Interviewer: An arginine stands out at this site, next to a tyrosine on one of the target's helices. The target is a transglycosylase SLT domain-containing protein from Halomonas, possibly just one domain of it: MRQWAARMHAPLSRFISDAGQRDALLTRLYQEARLAGLPPSLILALIEVESAFRPDAVSSAGATGLMQIMPFWVAELGLPIDDLTDPHRNLRYGCTILAHYLAVESGDFTRALARYNGSLGNTWYPERVLRVWQSAWR

The starting design is a 79-residue minibinder: DDFDDLSPEEKKRRAEKRLRKYYKKHRDRLERLGISEEDFISKENYEKLRKDPELFLAINNILDAFGVNPEDFWEELLQ

Here is the predicted structure of the unmutated complex.
Amino acid sequence: MRQWAARMHAPLSRFISDAGQRDALLTRLYQEARLAGLPPSLILALIEVESAFRPDAVSSAGATGLMQIMPFWVAELGLPIDDLTDPHRNLRYGCTILAHYLAVESGDFTRALARYNGSLGNTWYPERVLRVWQSAWR
Amino acid sequence: DDFDDLSPEEKKRRAEKRLRKYYKKHRDRLERLGISEEDFISKENYEKLRKDPELFLAINNILDAFGVNPEDFWEELLQ
Repeated sequence: MRQWAARMHAPLSRFISDAGQRDALLTRLYQEARLAGLPPSLILALIEVESAFRPDAVSSAGATGLMQIMPFWVAELGLPIDDLTDPHRNLRYGCTILAHYLAVESGDFTRALARYNGSLGNTWYPERVLRVWQSAWR
Repeated sequence: DDFDDLSPEEKKRRAEKRLRKYYKKHRDRLERLGISEEDFISKENYEKLRKDPELFLAINNILDAFGVNPEDFWEELLQ
């Protein structure tokens, strides 16, 4: 984890200038990705594509936070209330949801990412996330 | 954290008690998944739990509520 986090500080500095904030995010993200069985650097790539690391981002459709979680997931998963602008909570939902789609697609990252974005039959989103993963976050 | 003066082991014990209560409330669903109360949170059931987003999120949220780090909890269990 510490060696991985050290490598990720430089590319993350494009989005978060404060080193303490970068370290806190990288530590939490690593834990949440590992908890869900996902590669941590993939989650960084997804967050770059989804929100550019803005924890308060809200789309016109209501997708919220780092991983752009739709609020219906809070209700769908039987939780009373959660704050999707809190990075810890957002990462918990996003990693859980992506891991679910990965299991549904038998480990196919392209198909899982397509489900995550809701863009079945369109490869622009998975291709963008995977390209960013290979170029910036590997 | 409301539980600062509790040991990590006591926090874990309280979380596990809450998880048993969760099982009893959701027994019908969990039994249909082939998960028994006595081995609910176990190495044997980990993959079943992880693949079910509602269950996995609920378990990890309970762990958080009691100050138990979920990654550490699962790593210890899976050893």

How do they meet?

Designer: The binder's third helix lies against that pair, target Arg92 and Tyr93, with target Arg89, Leu35, Leu77 and His100 also in reach. These structures and binding effects, however believable, are computed and not measured. Each step edits the binder and is compared with the parent, the best design so far.

Interviewer: Take R50W with E71R.

Designer: Binder Arg50 grazes target Ala36, and binder Glu71 lightly touches target Gln31, Arg34 and Leu35. The pair comes out behind in the prediction and is dropped. No reliable pose emerges. An arginine near target Arg34 might be repelled, but either edit could be responsible.

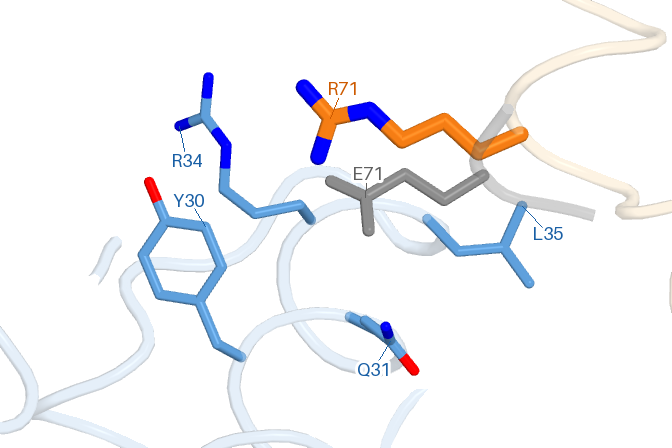
E71R near target Gln31, Arg34 and Leu35, with the old side chain gray, the new one orange and target residues blue. Only one of the repeated predictions is pictured each time, with dashes for its possible hydrogen bonds; only those that persist from model to model count as bonds in the text.

Interviewer: What about L57I?

Designer: Leu57, in the binder's third helix, rests against target Leu77, Arg92 and Tyr93. The modelled interface improves, making this the parent. Ile57 keeps Arg92 and Tyr93 and trades Leu77 for target Leu79 and Thr96, while binder Asn61 gains a hydrogen bond to Arg92. Branching closer to the backbone probably fits this patch better.

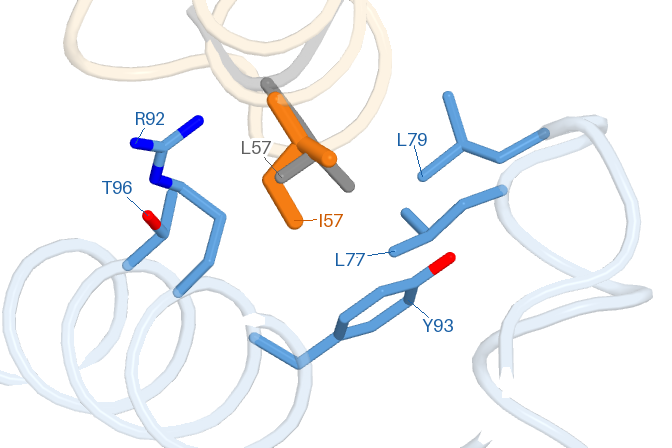
L57I among target Leu77, Leu79, Arg92, Tyr93 and Thr96.

Interviewer: And N61S, a turn along that helix?

Designer: Binder Asn61 hydrogen-bonds to target Arg89 and Arg92. The edit is predicted to be harmful, so asparagine stays. Serine holds only Arg89, presumably being too short to span both.

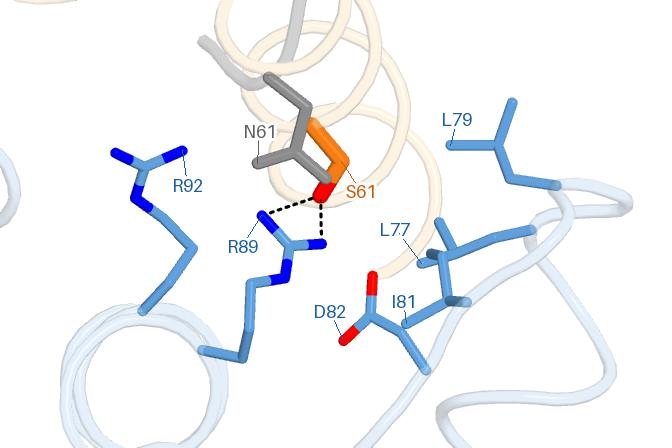
N61S beside target Asp82, Arg89 and Arg92.

Interviewer: What does P53A do?

Designer: Binder Pro53 sits against target His100 at the start of the third helix. Alanine comes out behind in the prediction and is not kept. Its pose is uncertain; the proline ring may supply both contact and a rigid helix start.

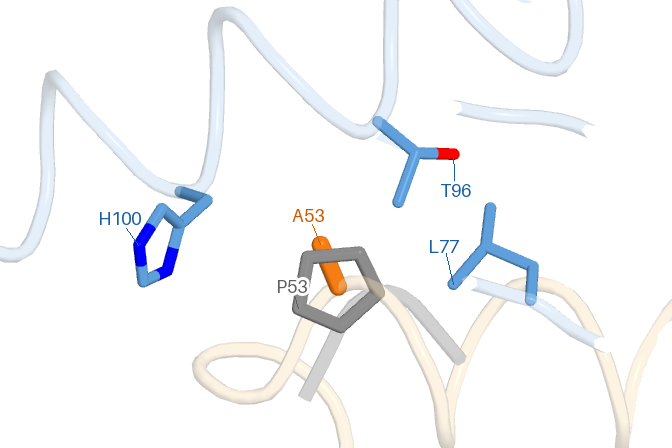
P53A near target Leu77, Thr96 and His100.

Interviewer: How about D64W with W74I?

Designer: Binder Asp64 forms salt bridges with target Arg89 and Arg92 and a hydrogen bond with target His88. Binder Trp74 just brushes target Leu35. The modelled interface deteriorates sharply, and the parent stands. No dependable pose remains. Losing the charge pairing is a plausible cause, though Trp74 may also support the binder's fold.

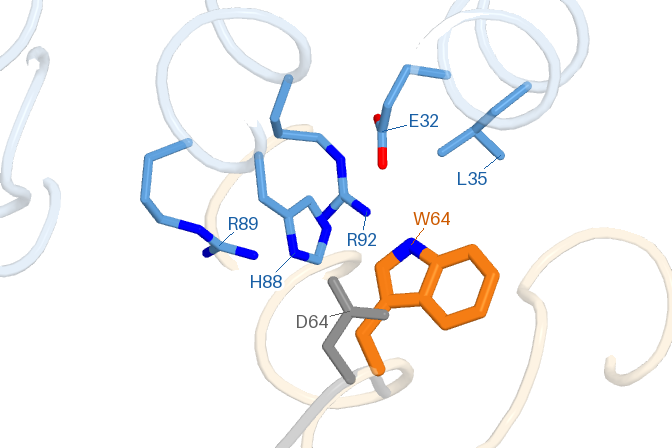
D64W laid onto the parent's pose, near target His88, Arg89 and Arg92.

Interviewer: And A58F with D64N?

Designer: Binder Ala58 hardly reaches target Leu79, while Asp64 holds the two target arginines. This pair falls far behind in the prediction and is discarded, with no convincing pose. Asparagine keeps aspartate's shape without its charge, which may be the trouble, but the bulky phenylalanine could contribute.

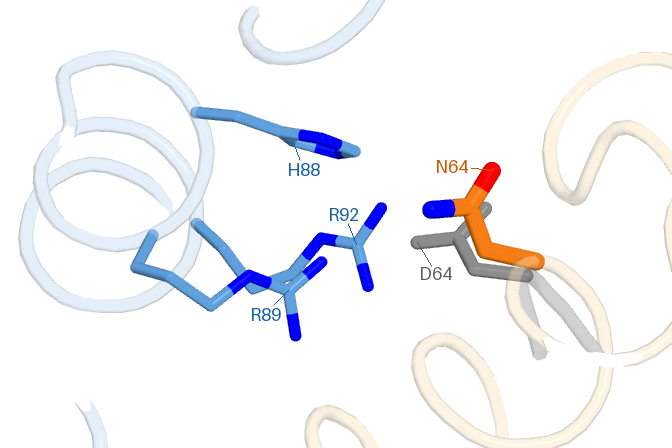
D64N laid onto the parent's pose, beside target His88, Arg89 and Arg92.

Interviewer: What happens with L30F and E71Y?

Designer: Binder Leu30, in the first helix, has no lasting target contact. Glu71, in the fourth, skims target Gln31, Arg34 and Leu35. The modelled interface improves greatly, and both edits enter the parent. Tyr71 lies against Gln31 and Arg34, while Phe30 stays off the target. Binder Tyr46 gains a hydrogen bond to the Leu35 backbone, binder Asn69 gains one to Gln31, and binder Trp74 settles against Leu35. An aromatic ring plausibly suits those long target side chains, though Phe30 could help through the fold.

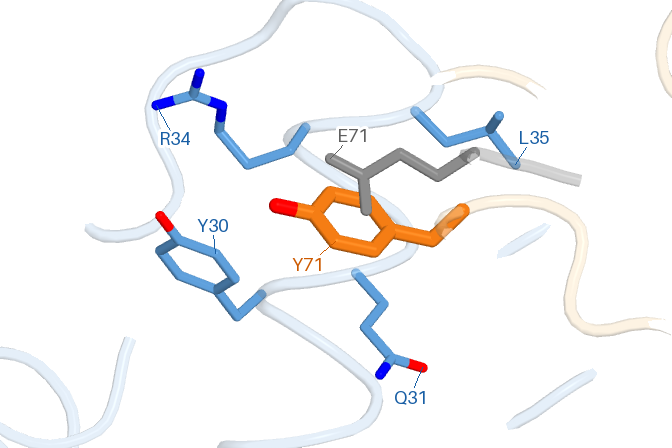
E71Y beside target Gln31, Arg34 and Leu35.

Interviewer: Consider N61D with Y71V.

Designer: Binder Asn61 hydrogen-bonds to target Arg89 and Arg92, and binder Tyr71 covers target Gln31 and Arg34. Together the edits are predicted to be harmful, and neither is retained. Asp61 forms salt bridges with both arginines and Val71 touches target Arg34 and Leu35, but binder Tyr46 and Phe56 lose their hold on Leu35. Those losses may outweigh the new charge pairs.

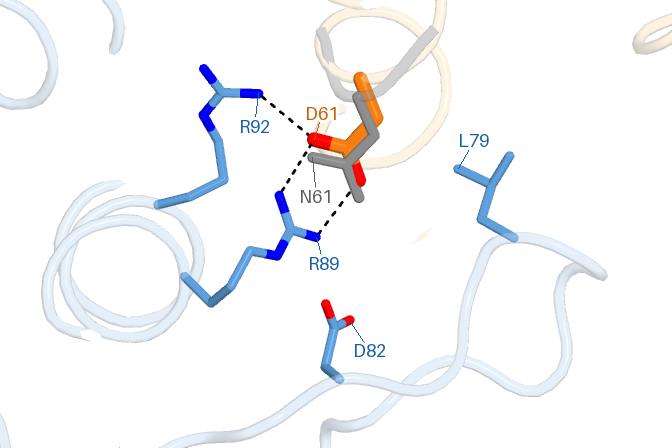
N61D near target Asp82, Arg89 and Arg92.

Interviewer: And E54Y with N69H?

Designer: Binder Glu54 leans on target Leu77, and Asn69, in a binder loop, hydrogen-bonds to target Gln31. The pair is predicted to be harmless but no better, so the parent is unchanged. Tyr54 adds target Trp73, and His69 keeps the hydrogen bond while pressing against Gln31. The contacts don't explain why this brings no gain.

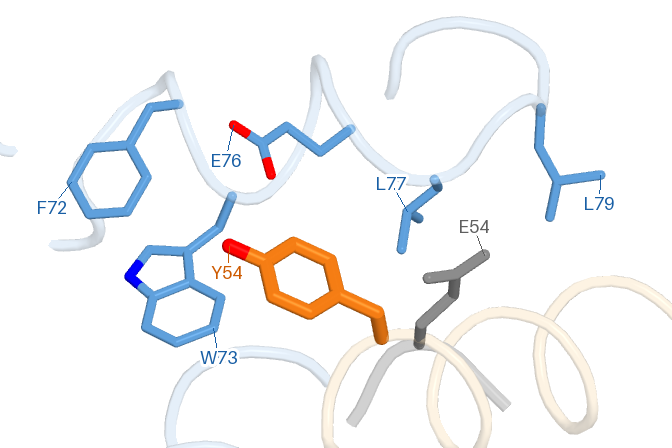
E54Y near target Trp73, Glu76 and Leu77.

Interviewer: Suppose N69H comes with I57R.

Designer: Binder Asn69 has its bond to target Gln31, and binder Ile57 nestles against target Arg92, Tyr93 and Thr96. The design comes out far behind in the prediction and is set aside. It has no trustworthy pose. Since His69 is tolerated alongside Tyr54, suspicion falls on Arg57, a long positive side chain in a snug spot beside target Arg92.

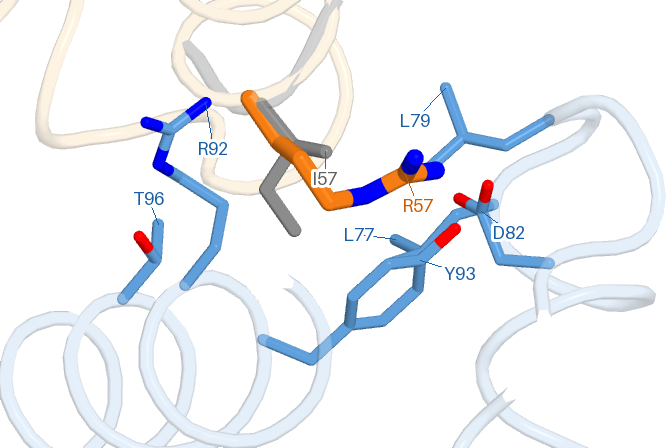
I57R laid onto the parent's pose, among target Arg92, Tyr93 and Thr96.

Interviewer: What of N61V?

Designer: Binder Asn61 touches target Arg89 and hydrogen-bonds to it and Arg92. Valine is predicted to be very harmful, so asparagine remains. The binder cannot be placed with confidence. Valine's side chain makes no hydrogen bonds, which would fit its faring worse than serine.

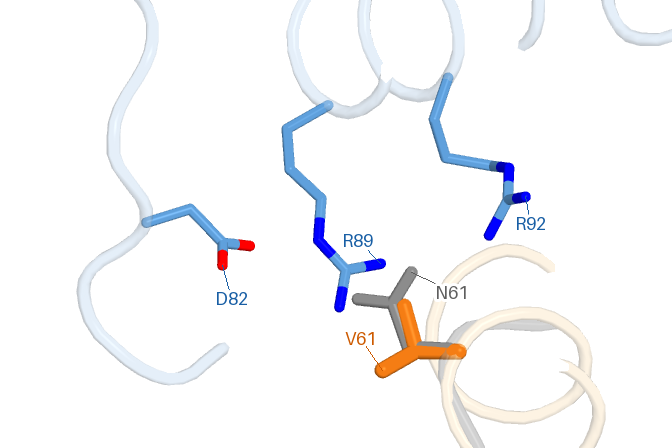
N61V laid onto the parent's pose, near target Asp82, Arg89 and Arg92.

Interviewer: And I57L with Y71V?

Designer: Binder Ile57 contacts target Arg92, Tyr93 and Thr96; binder Tyr71 contacts target Gln31 and Arg34. The modelled interface deteriorates badly, and the parent holds. Leu57 swaps Thr96 for target Leu77, and Val71 swaps Arg34 for target Leu35. Binder Phe56 also loses Thr96, and binder Asn60 its backbone hydrogen bond to Arg92. Leucine already trails isoleucine in the single-edit comparison, and losing the ring may add to the cost.

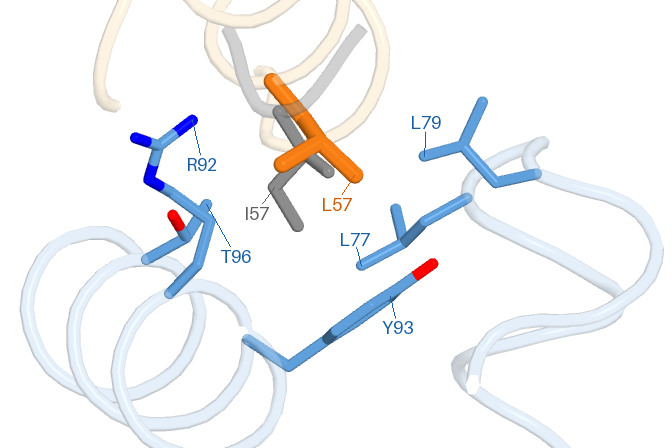
I57L among target Leu77, Arg92, Tyr93 and Thr96.

Interviewer: How do A58Y and D64L fare?

Designer: Binder Ala58 has no consistent contact here, while binder Asp64 engages target His88, Arg89 and Arg92. They land far behind in the prediction and are dropped. The pose is unresolved. Leucine cannot pair with arginine's charge, although the tyrosine may share the blame.

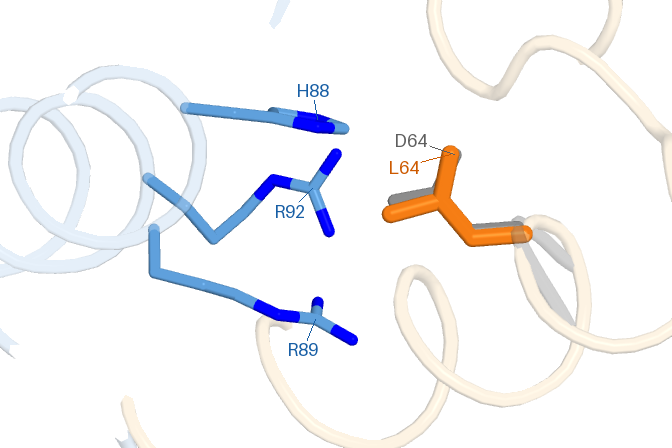
D64L laid onto the parent's pose, facing target His88, Arg89 and Arg92.

Interviewer: And D64K by itself?

Designer: It replaces that same aspartate between target Arg89 and Arg92. The edit is predicted to be severely harmful and is rejected. No credible pose survives, probably because lysine turns attraction into repulsion. Here the effect belongs to this position alone.

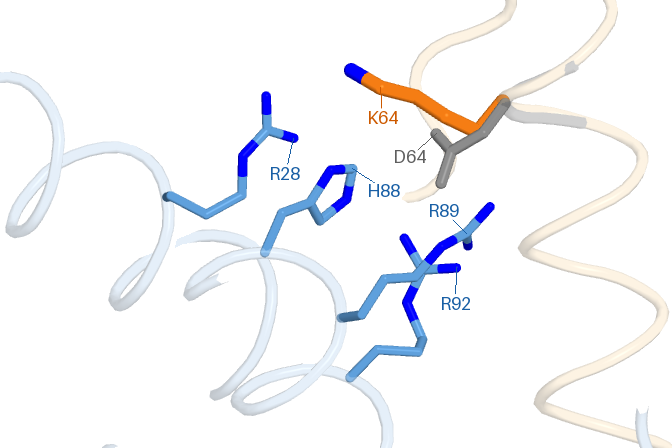
D64K laid onto the parent's pose, near target His88, Arg89 and Arg92.

Interviewer: What about I57Y?

Designer: Binder Ile57 fits against target Arg92, Tyr93 and Thr96. With tyrosine the modelled interface deteriorates markedly, so isoleucine stays. Tyr57 hydrogen-bonds to target Arg89 and Tyr93 and reaches target Leu77, but leaves Thr96. Binder Phe56 loses Thr96 too, and binder Asn60 loses Arg92. The large ring seems to unseat its neighbours.

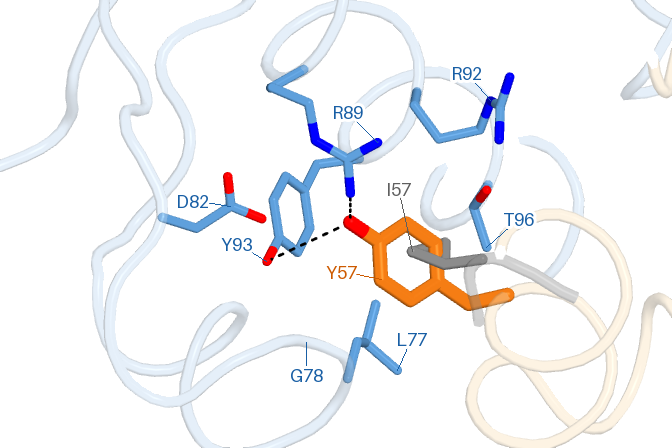
I57Y among target Leu77, Arg89, Arg92, Tyr93 and Thr96.

Interviewer: And F56M with I57V?

Designer: Binder Phe56 spans target Leu35 and Thr96, next to Ile57 on target Arg92, Tyr93 and Thr96. The pair comes out well behind in the prediction and goes no further. Val57 keeps the same partners, but Met56 loses Leu35, and binder Asn69 loses its bond to target Gln31. Both side chains shrink, so either may leave the packing loose.

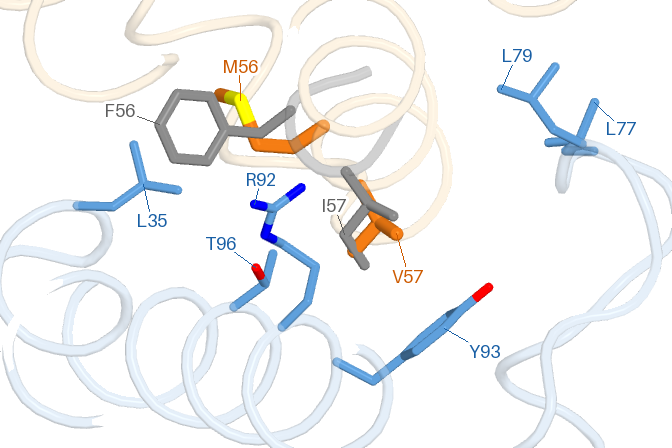
F56M and I57V near target Leu35, Arg92, Tyr93 and Thr96.

Interviewer: What do E54N and A65D do?

Designer: Binder Glu54 rests on target Leu77, and binder Ala65 has no regular target partner. They are predicted to be helpful, and both join the parent. Asn54 keeps Leu77, while Asp65 forms a salt bridge with target Arg89, which binder Asn61 no longer hydrogen-bonds to. Binder Tyr22 gains a hydrogen bond to the Leu77 backbone and contact with target Leu79. The salt bridge may help, as may removing a negative charge near target Glu76; the two cannot be separated.

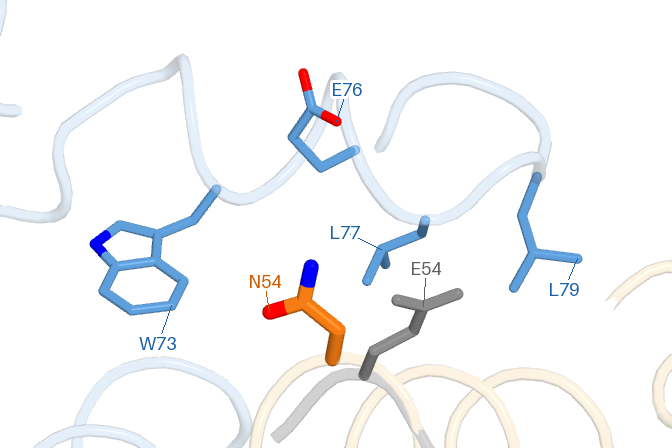
E54N near target Trp73, Glu76 and Leu77.

Interviewer: How about A58F with D64P?

Designer: Binder Ala58 grazes target Leu79, and binder Asp64 bridges target Arg89 and Arg92. The modelled interface deteriorates steeply, and neither edit is kept. Phe58 still only brushes Leu79, Pro64 has no stable contact, and binder Tyr22 loses target Leu77 and Leu79. Proline removes the charge and may distort the helix.

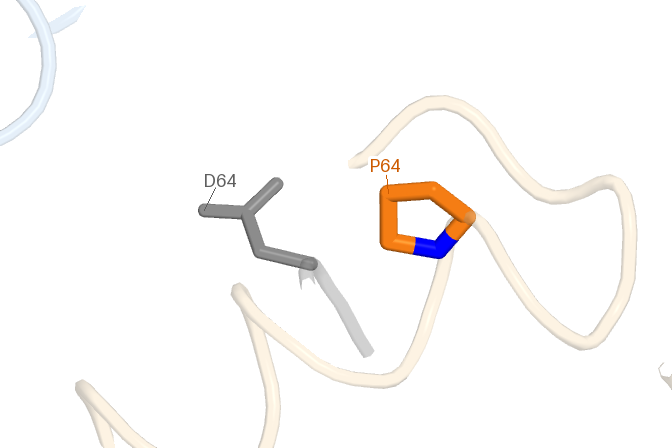
D64P, with the old binder laid onto the new pose and no target residue close enough to draw.

Interviewer: And D4E with P53M?

Designer: Asp4, in a binder loop, makes no steady contact, while binder Pro53 meets target Trp73 and His100. The pair comes out behind in the prediction, leaving the parent in place. Glu4 stays off the target. Met53 adds target Ile97, but binder Lys51 loses its backbone hydrogen bond to His100. As with alanine, proline's rigidity may be missed, though Glu4 cannot be excluded.

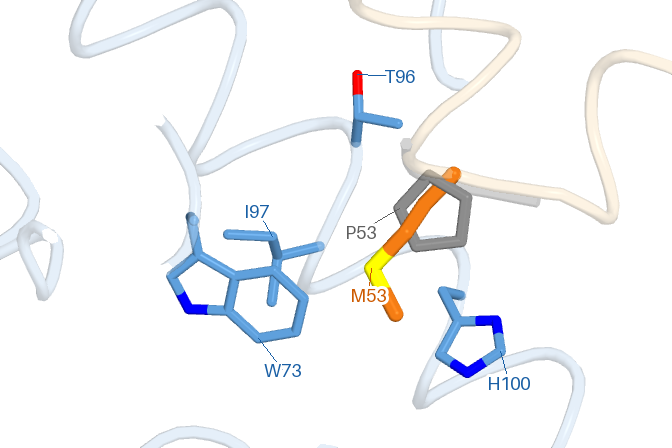
P53M near target Trp73, Ile97 and His100.

Interviewer: Which design is best overall?

Designer: The one carrying L30F, E54N, L57I, A65D and E71Y. It comes out far ahead of the start in the prediction, with a confidently modelled interface: DDFDDLSPEEKKRRAEKRLRKYYKKHRDRFERLGISEEDFISKENYEKLRKDPNLFIAINNILDDFGVNPYDFWEELLQ

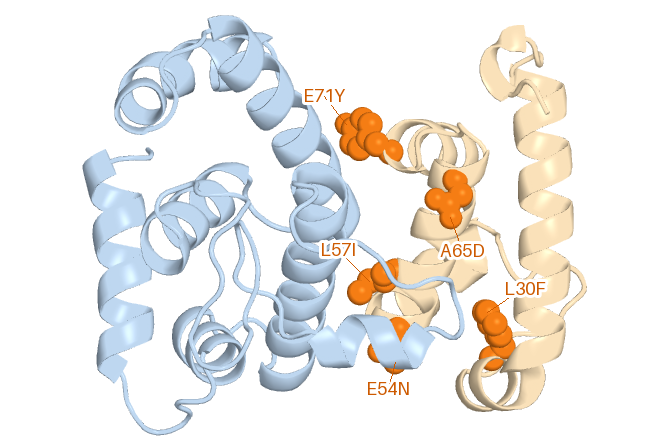
The final complex, with the target pale blue, the binder pale orange and the side chains that differ from the start as orange spheres.

Interviewer: So what does this target want from a binder?

Designer: The predictions favor negative charge facing target Arg89 and Arg92, above all binder Asp64, joined by Asp65, which arrives together with Asn54. At binder position 61 they prefer asparagine, which in the final model hydrogen-bonds to target Asp82, Arg92 and Tyr93.

They also favor closely fitted packing: binder Ile57 against target Leu77, Tyr93 and Thr96, binder Phe56 across target Leu35 and Thr96, and binder Pro53 against target Trp73 and His100. Binder Tyr71 over target Gln31 and Arg34 looks valuable, though it is never tested apart from other edits.

They disfavor giving up the aspartate at binder position 64, a large or positive side chain at 57, serine or valine at 61, and replacing Pro53. Extra contacts at one position are not predicted to pay when its neighbours lose theirs.